Side-chain requirements for a minibinder to a glutathione S-transferase domain

The site on the N-terminal domain of this Coriobacteriales glutathione S-transferase posed a problem of mixed chemistry. Small nonpolar residues and prolines lay among acidic and basic side chains, so a binder had to cover the former while accommodating the latter. All structures and outcomes described here were computed, not measured.

Target sequence: MANFDDLKLYVLPGCPFCAKVDAFLDEHDIQIEHLDVTQGTNGDDLVRIGGKRQCPCLLIDGKPMYESGDIIDYLAGRIGADAPKHEGGGACHFVPGGGHVCD

Starting 93-residue minibinder: SNEYDERLAAITFAWSYKFLIKNGLKKLAEEVLKLFIKIFGKKAKKEFLRRVEKLKRKPSARQLVNYFEFTVKKFPKYAKIFEKAIKIFKKLA

Predicted complex (target, then binder):
Amino acid sequence: MANFDDLKLYVLPGCPFCAKVDAFLDEHDIQIEHLDVTQGTNGDDLVRIGGKRQCPCLLIDGKPMYESGDIIDYLAGRIGADAPKHEGGGACHFVPGGGHVCD
Amino acid sequence: SNEYDERLAAITFAWSYKFLIKNGLKKLAEEVLKLFIKIFGKKAKKEFLRRVEKLKRKPSARQLVNYFEFTVKKFPKYAKIFEKAIKIFKKLA
């Protein structure tokens, strides 16, 4: 199991694009801290750091990267794996007070 | 659909199977395994069960419904199979 202390992943429960990143992490035995945007101040923190109410978002030493395809491409490059072919990224967009729309 | 969509479908079945085993719902877990096999084939069974043992994340029943609903959109030829799984987890959500 590989750990990456410089990486944190903001996620929204039920988001299939977050789950796609999780599937990649599981397949490659990668452990990354998850921050649930519905808990505590995580959602507000994400907007402050990254500028969008959108998941998934990978923090790389605090720098935000949105879109599941771009995140998987980054992770694949980081571990020396080939990224599967994809047609760009995807995300879910959440609102204050609950609710969300996914791409 | 793409490779990531297929991988999501596969892991969603694995999460679902583990959820049902952990909740003592062995008969439903066997139904989920049969649904997985209808899509991915009998030869995938051994690796599926090994993957189930290694899973660390524990999605809720509502989350599993959401993932299967996404896979229905991406793999319409298997929609009836995913919808059977959705029915199981909607009752548990």
């Amino acid at each position: 199991m590989a750990n990456f202390d410089d990486l944190k992943l903001y996620v929204l429960p039920g988001c299939p694009f977050c789950a796609k990143v999780d599937a990649f992490l599981d397949e490659h035995d990668i452990q990354i801290e998850h921050l649930d945007v519905t808990q505590g101040t995580n959602g507000d923190d994400l907007v402050r750091i990254g500028g969008k109410r959108q998941c998934p978002c990978l923090l790389i030493d605090g720098k935000p990267m949105y879109e599941s395809g771009d995140i998987i491409d980054y992770l694949a490059g980081r571990i020396g794996a080939d990224a599967p072919k994809h047609e760009g990224g995807g995300a879910c967009h959440f609102v204050p007070g609950g609710g969300h729309v996914c791409d | 659909s793409n490779e990531y969509d297929e991988r999501l479908a596969a892991i969603t079945f694995a999460w679902s199977y583990k959820f049902l085993i952990k909740n003592g719902l062995k008969k439903l877990a066997e139904e989920v395994l049969k649904l997985f096999i209808k899509i991915f084939g009998k030869k995938a069974k051994k690796e599926f069960l090994r993957r189930v043992e290694k899973l660390k994340r524990k999605p809720s029943a509502r989350q599993l419904v959401n993932y299967f609903e996404f896979t229905v959109k991406k793999f319409p030829k298997y929609a009836k199979i995913f919808e059977k799984a959705i029915k199981i987890f909607k009752k548990l959500a």

Each design was compared with the best so far, termed the working design. Throughout, mutated residues belong to the binder, and the partners they contact belong to the target.

1. In I11V/K56R, I11 of helix 1 had packed against A23 and D26, while loop residue K56 had grazed Q31. The pair was predicted to help binding and was carried forward. V11 kept only A23, but R56 reached M1, formed a salt bridge with D29 and made a backbone hydrogen bond to D26. Binder W15 also hydrogen-bonded to D26, so fuller engagement of this acidic patch may have outweighed the loss of binder R51's salt bridge there.

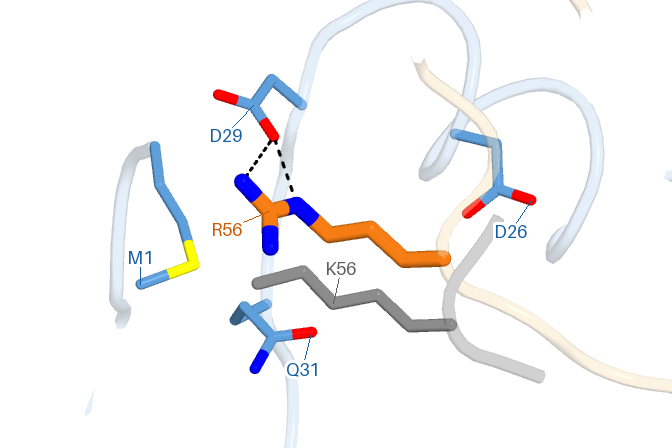
K56R near target M1, D26, D29 and Q31, with the old side chain gray, the new one orange and target residues blue. Each close-up shows one of several predicted models, with close polar atoms joined by dashes; the text follows the consensus of the predictions, so the two can differ.

2. L28K changed a helix 2 residue with no steady target contact. When it entered the working design, predicted binding improved, and it was retained. K28 also made no steady contact. Binder Y4 gained a hydrogen bond to D73 amid other small shifts, but the contacts did not explain the improvement.

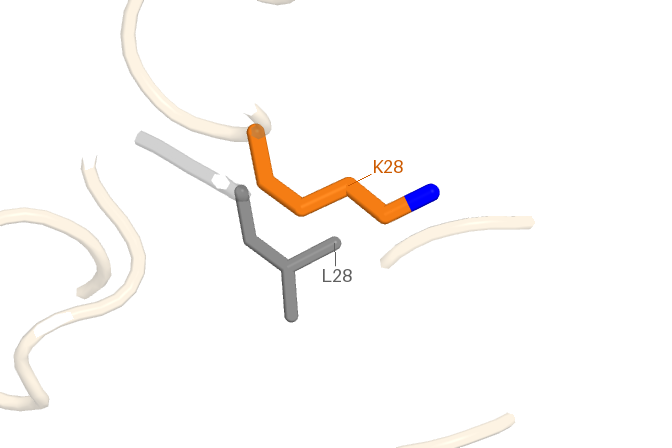
L28K, with no target residue close enough to draw.

3. N2S/E6I/K34E altered three residues, in the N-terminal loop and helices 1 and 2, that lacked steady target contacts. The set amounted to a predicted downgrade and was discarded. S2 brushed K20 and E87, while binder R7 lost packing against A23, F24 and E27, suggesting an indirect cost.

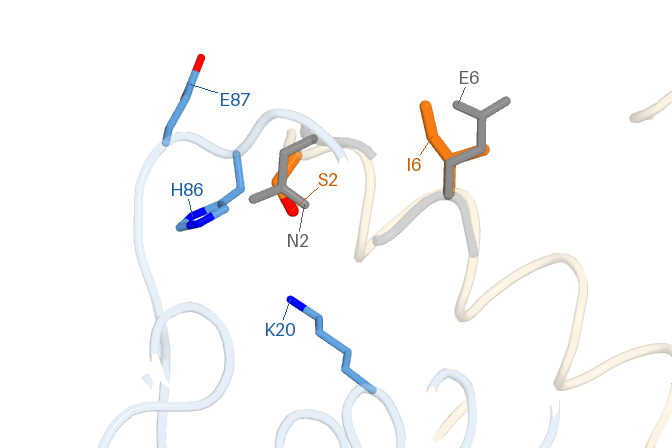
N2S and E6I near target K20, H86 and E87.

4. In D5E/Q63N, D5 of helix 1 had formed a salt bridge with K20, and Q63 of helix 4 had lightly touched P13 and G14. Modelling indicated a greatly weakened interface, and the pair was dropped. No reliable pose emerged. Both mutations preserved polarity but changed length, so reach may have mattered at either position.

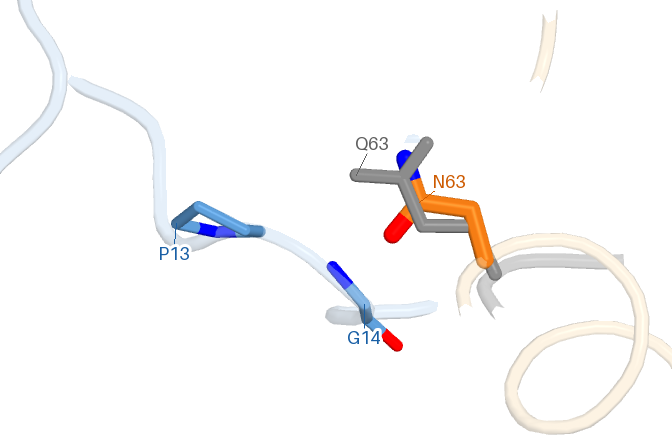
Q63N, laid onto the earlier design's pose, near target P13 and G14.

5. In Y4L/R56Y, Y4 of helix 1 had contacted G69, I72, D73, P84 and H86, and R56 had engaged M1, D26 and D29. The pair was expected to help binding and was adopted. L4 kept I72, P84 and H86, while Y56 kept the backbone bond to D26 and lay against Q31. Binder E3 gained hydrogen bonds to the K85 backbone, perhaps because the smaller leucine let that target loop approach.

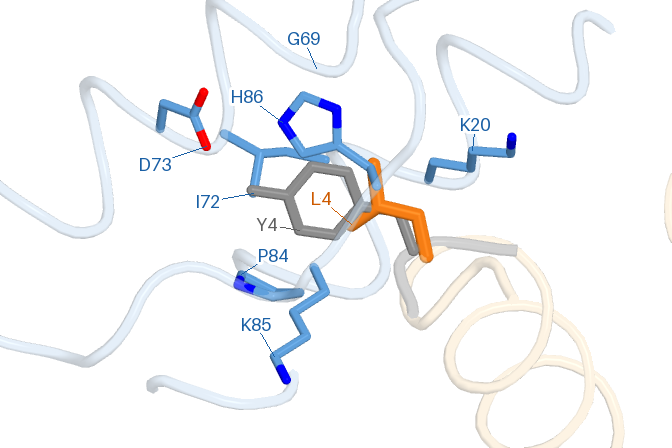
Y4L near target K20, G69, I72, D73, P84, K85 and H86.

6. In S1L/Y67L, the terminal S1 had skimmed E87, and Y67 of helix 4 had covered G14 and A19. With these mutations, predicted binding declined sharply, and neither was kept. L1 made no steady contact, L67 touched P16 and A19, and binder residues 56 and 57 lost their backbone bonds to D26. A flat ring may have suited the exposed glycine better, although Y67L was not tested alone.

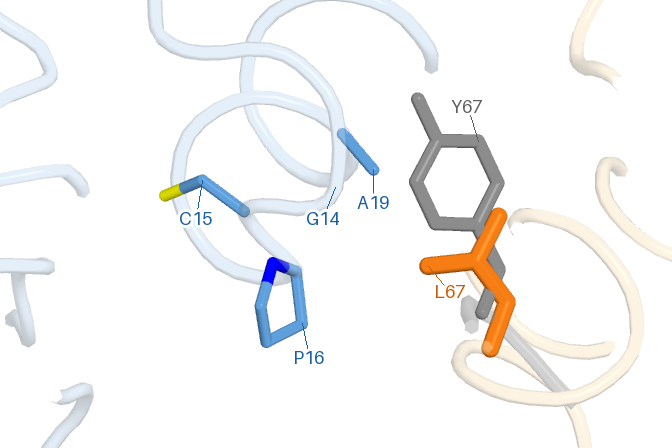
Y67L near target G14, C15, P16 and A19.

7. V11A shortened a side chain that rested on A23 and E27. It was predicted to be neutral, and valine stayed. A11 still touched A23, suggesting that little bulk was needed there.

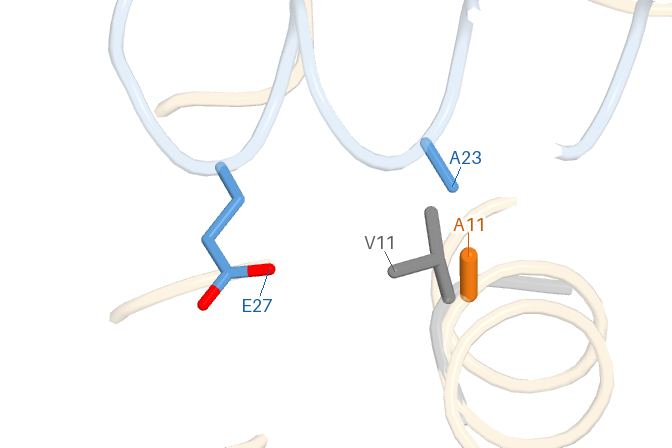
V11A near target A23 and E27.

8. In D5T/L8M/Q63E, D5 had paired with K20, L8 of helix 1 had packed against P16, A19 and K20, and Q63 had grazed P13 and G14. The modelled interface strengthened, and this became the working design. T5 both packed against and hydrogen-bonded to K20, M8 kept leucine's partners, and E63 settled against P13 and G14, hydrogen-bonding to the latter's backbone. Closer fit plausibly compensated for the lost salt bridge, though no single mutation could be credited.

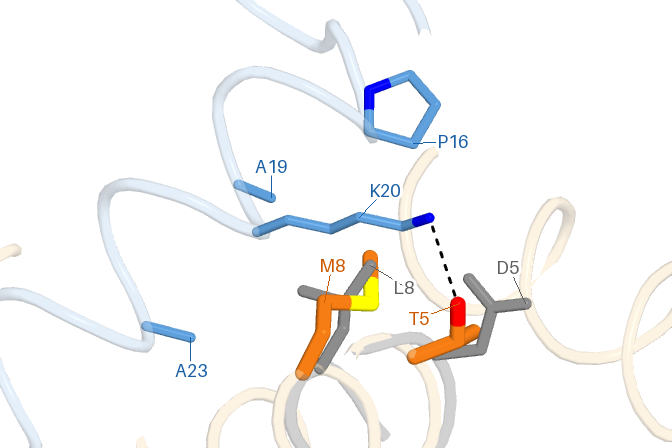
L8M and D5T near target P16, A19, K20 and A23.

9. In E3D/L4S/F70R, E3 and L4 had held the P84–H86 loop, L4 also touching K20 and I72, while F70 of helix 4 had covered P16, F17 and K20. The set was predicted to hurt binding severely and was rejected. The binder had no dependable placement. Removing two hydrophobic side chains and putting a positive charge near target K20 were plausible causes.

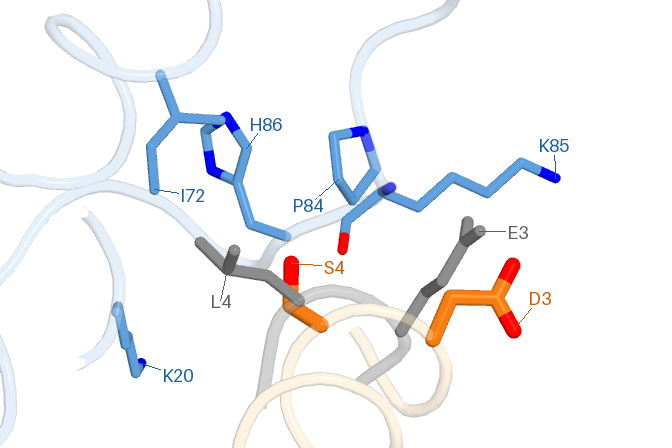
L4S and E3D, laid onto the earlier design's pose, near target K20, I72, P84, K85 and H86.

10. In R57K/E63N, loop residue R57 had contacted D22, D26 and H34, and E63 had engaged P13 and G14. On their introduction, predicted binding fell steeply, and the working design stood. The pose was too uncertain to interpret. Both designs containing N63 fared this way, hinting that asparagine was too short, but loss of arginine's broad guanidinium group could also have contributed.

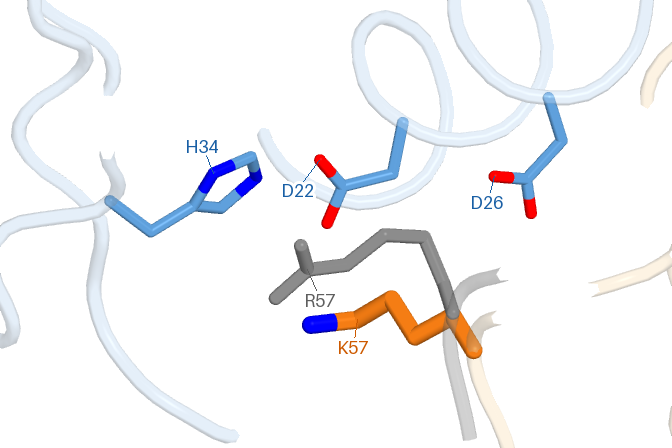
R57K near target D22, D26 and H34.

11. In E63Q/F70Y, E63 had been hydrogen-bonded to G14, and F70 had lain over P16, F17 and K20. The pair counted as neutral for predicted binding and was not adopted. Q63 touched only P13, whereas Y70 preserved the ring's packing and added a hydrogen bond to K20. These changes may have cancelled, or both may have been minor.

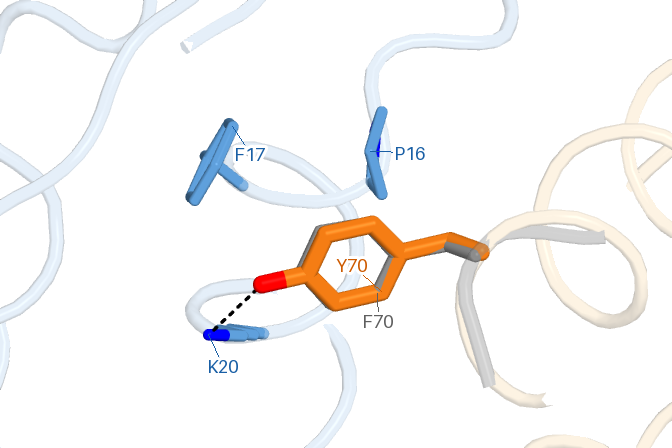
F70Y near target P16, F17 and K20.

12. In R7K/R51K, R7 of helix 1 had touched P84 and formed a salt bridge with E27, which R51 of helix 3 also contacted. Modelling left the interface about as strong, and the arginines remained. K7 kept only P84, but K51 took over the salt bridge, suggesting that either position could supply the charge.

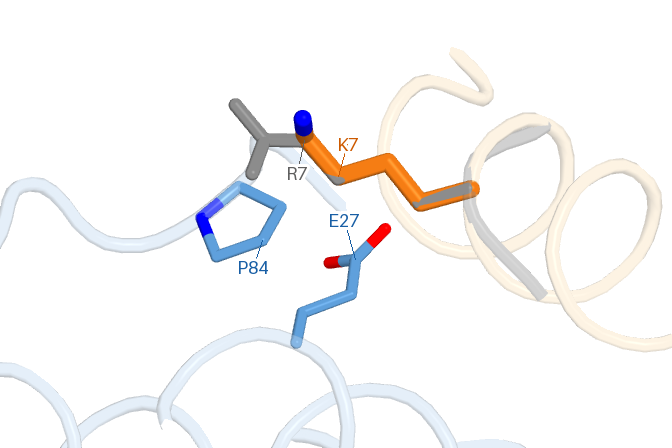
R7K near target E27 and P84.

13. L4Y/M8L restored two starting residues, where L4 had contacted K20, I72 and the P84–H86 loop, and M8 had covered P16, A19 and K20. The reversion was expected to hurt binding and was set aside. Y4 regained its D73 hydrogen bond, but L8 missed P16, and binder E3 exchanged its K85 bonds for one to E87. This again suggested that tyrosine disfavored the pairing with K85.

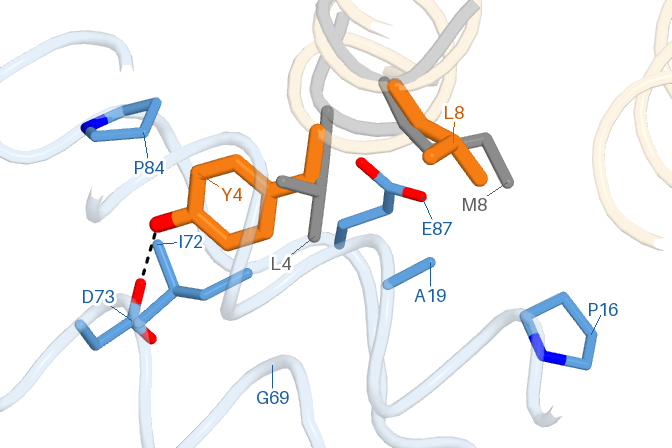
L4Y and M8L near target P16, A19, G69, I72, D73, P84 and E87.

14. In E3Q/Y56L, E3 had engaged P84 and K85, and Y56 had contacted D26 and Q31. Once they were introduced, computed binding declined greatly, and both were discarded. The binder shifted, with Q3 retaining only part of the hold on K85 and L56 touching just D29. Loosening two separate anchors may have been responsible.

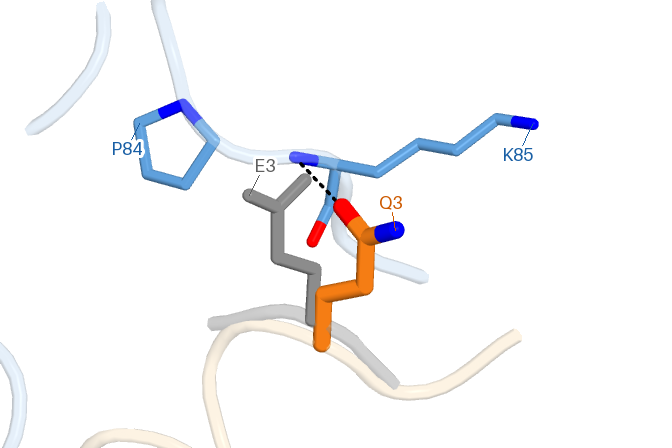
E3Q near target P84 and K85.

15. T5Q replaced the threonine that packed against and hydrogen-bonded to K20. It represented a large predicted downgrade and was not kept. Q5 preserved the hydrogen bond but lost the packing. Together with the earlier D5E design, this suggested that longer side chains fitted poorly here.

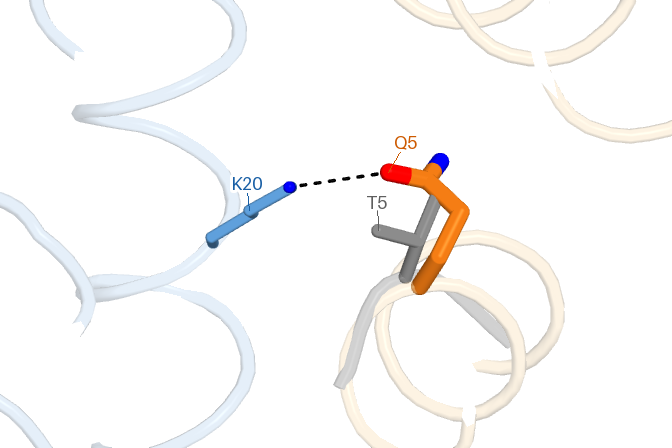
T5Q near target K20.

16. L55D changed a loop leucine that rested on D26. The modelled interface weakened greatly, and leucine was retained. D55 placed a carboxylate beside that of D26, and binder Y56 lost its backbone bond there, consistent with repulsion between like charges.

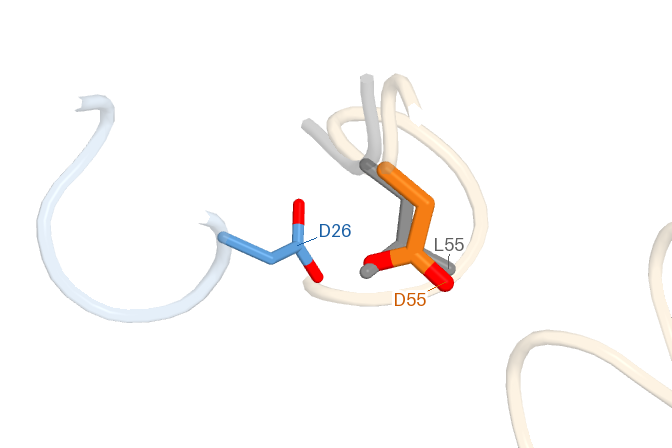
L55D near target D26.

Design 8 was the best overall. It carried Y4L/D5T/L8M/I11V/L28K/K56Y/Q63E, and its confidently modelled interface was predicted to bind far better than the starting one.

Final sequence: SNELTERMAAVTFAWSYKFLIKNGLKKKAEEVLKLFIKIFGKKAKKEFLRRVEKLYRKPSARELVNYFEFTVKKFPKYAKIFEKAIKIFKKLA

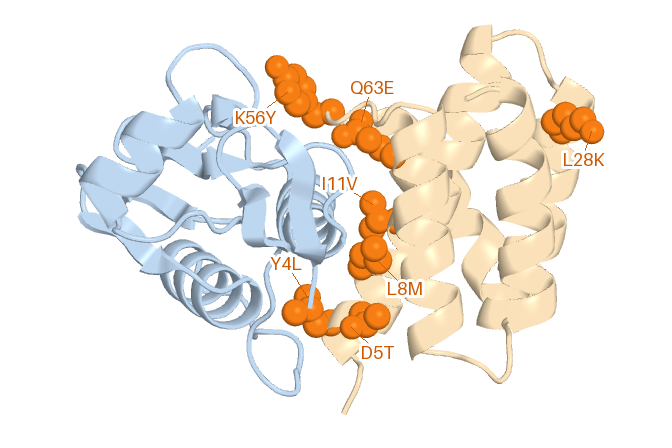
The final complex, with the target pale blue, the binder pale orange and side chains differing from the start as orange spheres.

The predictions favored nonpolar cover for target G14, P16, F17 and A19, supplied by binder M8, Y67 and an aromatic residue at position 70. They also favored leucine at 4 against target I72 and P84, glutamate at 3 along the target K85 backbone, and a short polar residue such as threonine at 5 beside target K20. Valine or alanine sufficed at binder position 11, and glutamate or glutamine served at 63. On the acidic side, the preferred design gathered W15, L55, Y56 and R57 around target D26 and offered target E27 a positive charge from position 7 or 51. The clearest features to avoid were an acid at binder position 55 and glutamine at 5. Asparagine at 63, tyrosine at 4 and loss of the rings at 67 or 70 also appeared unfavorable, although these were seen only alongside other mutations.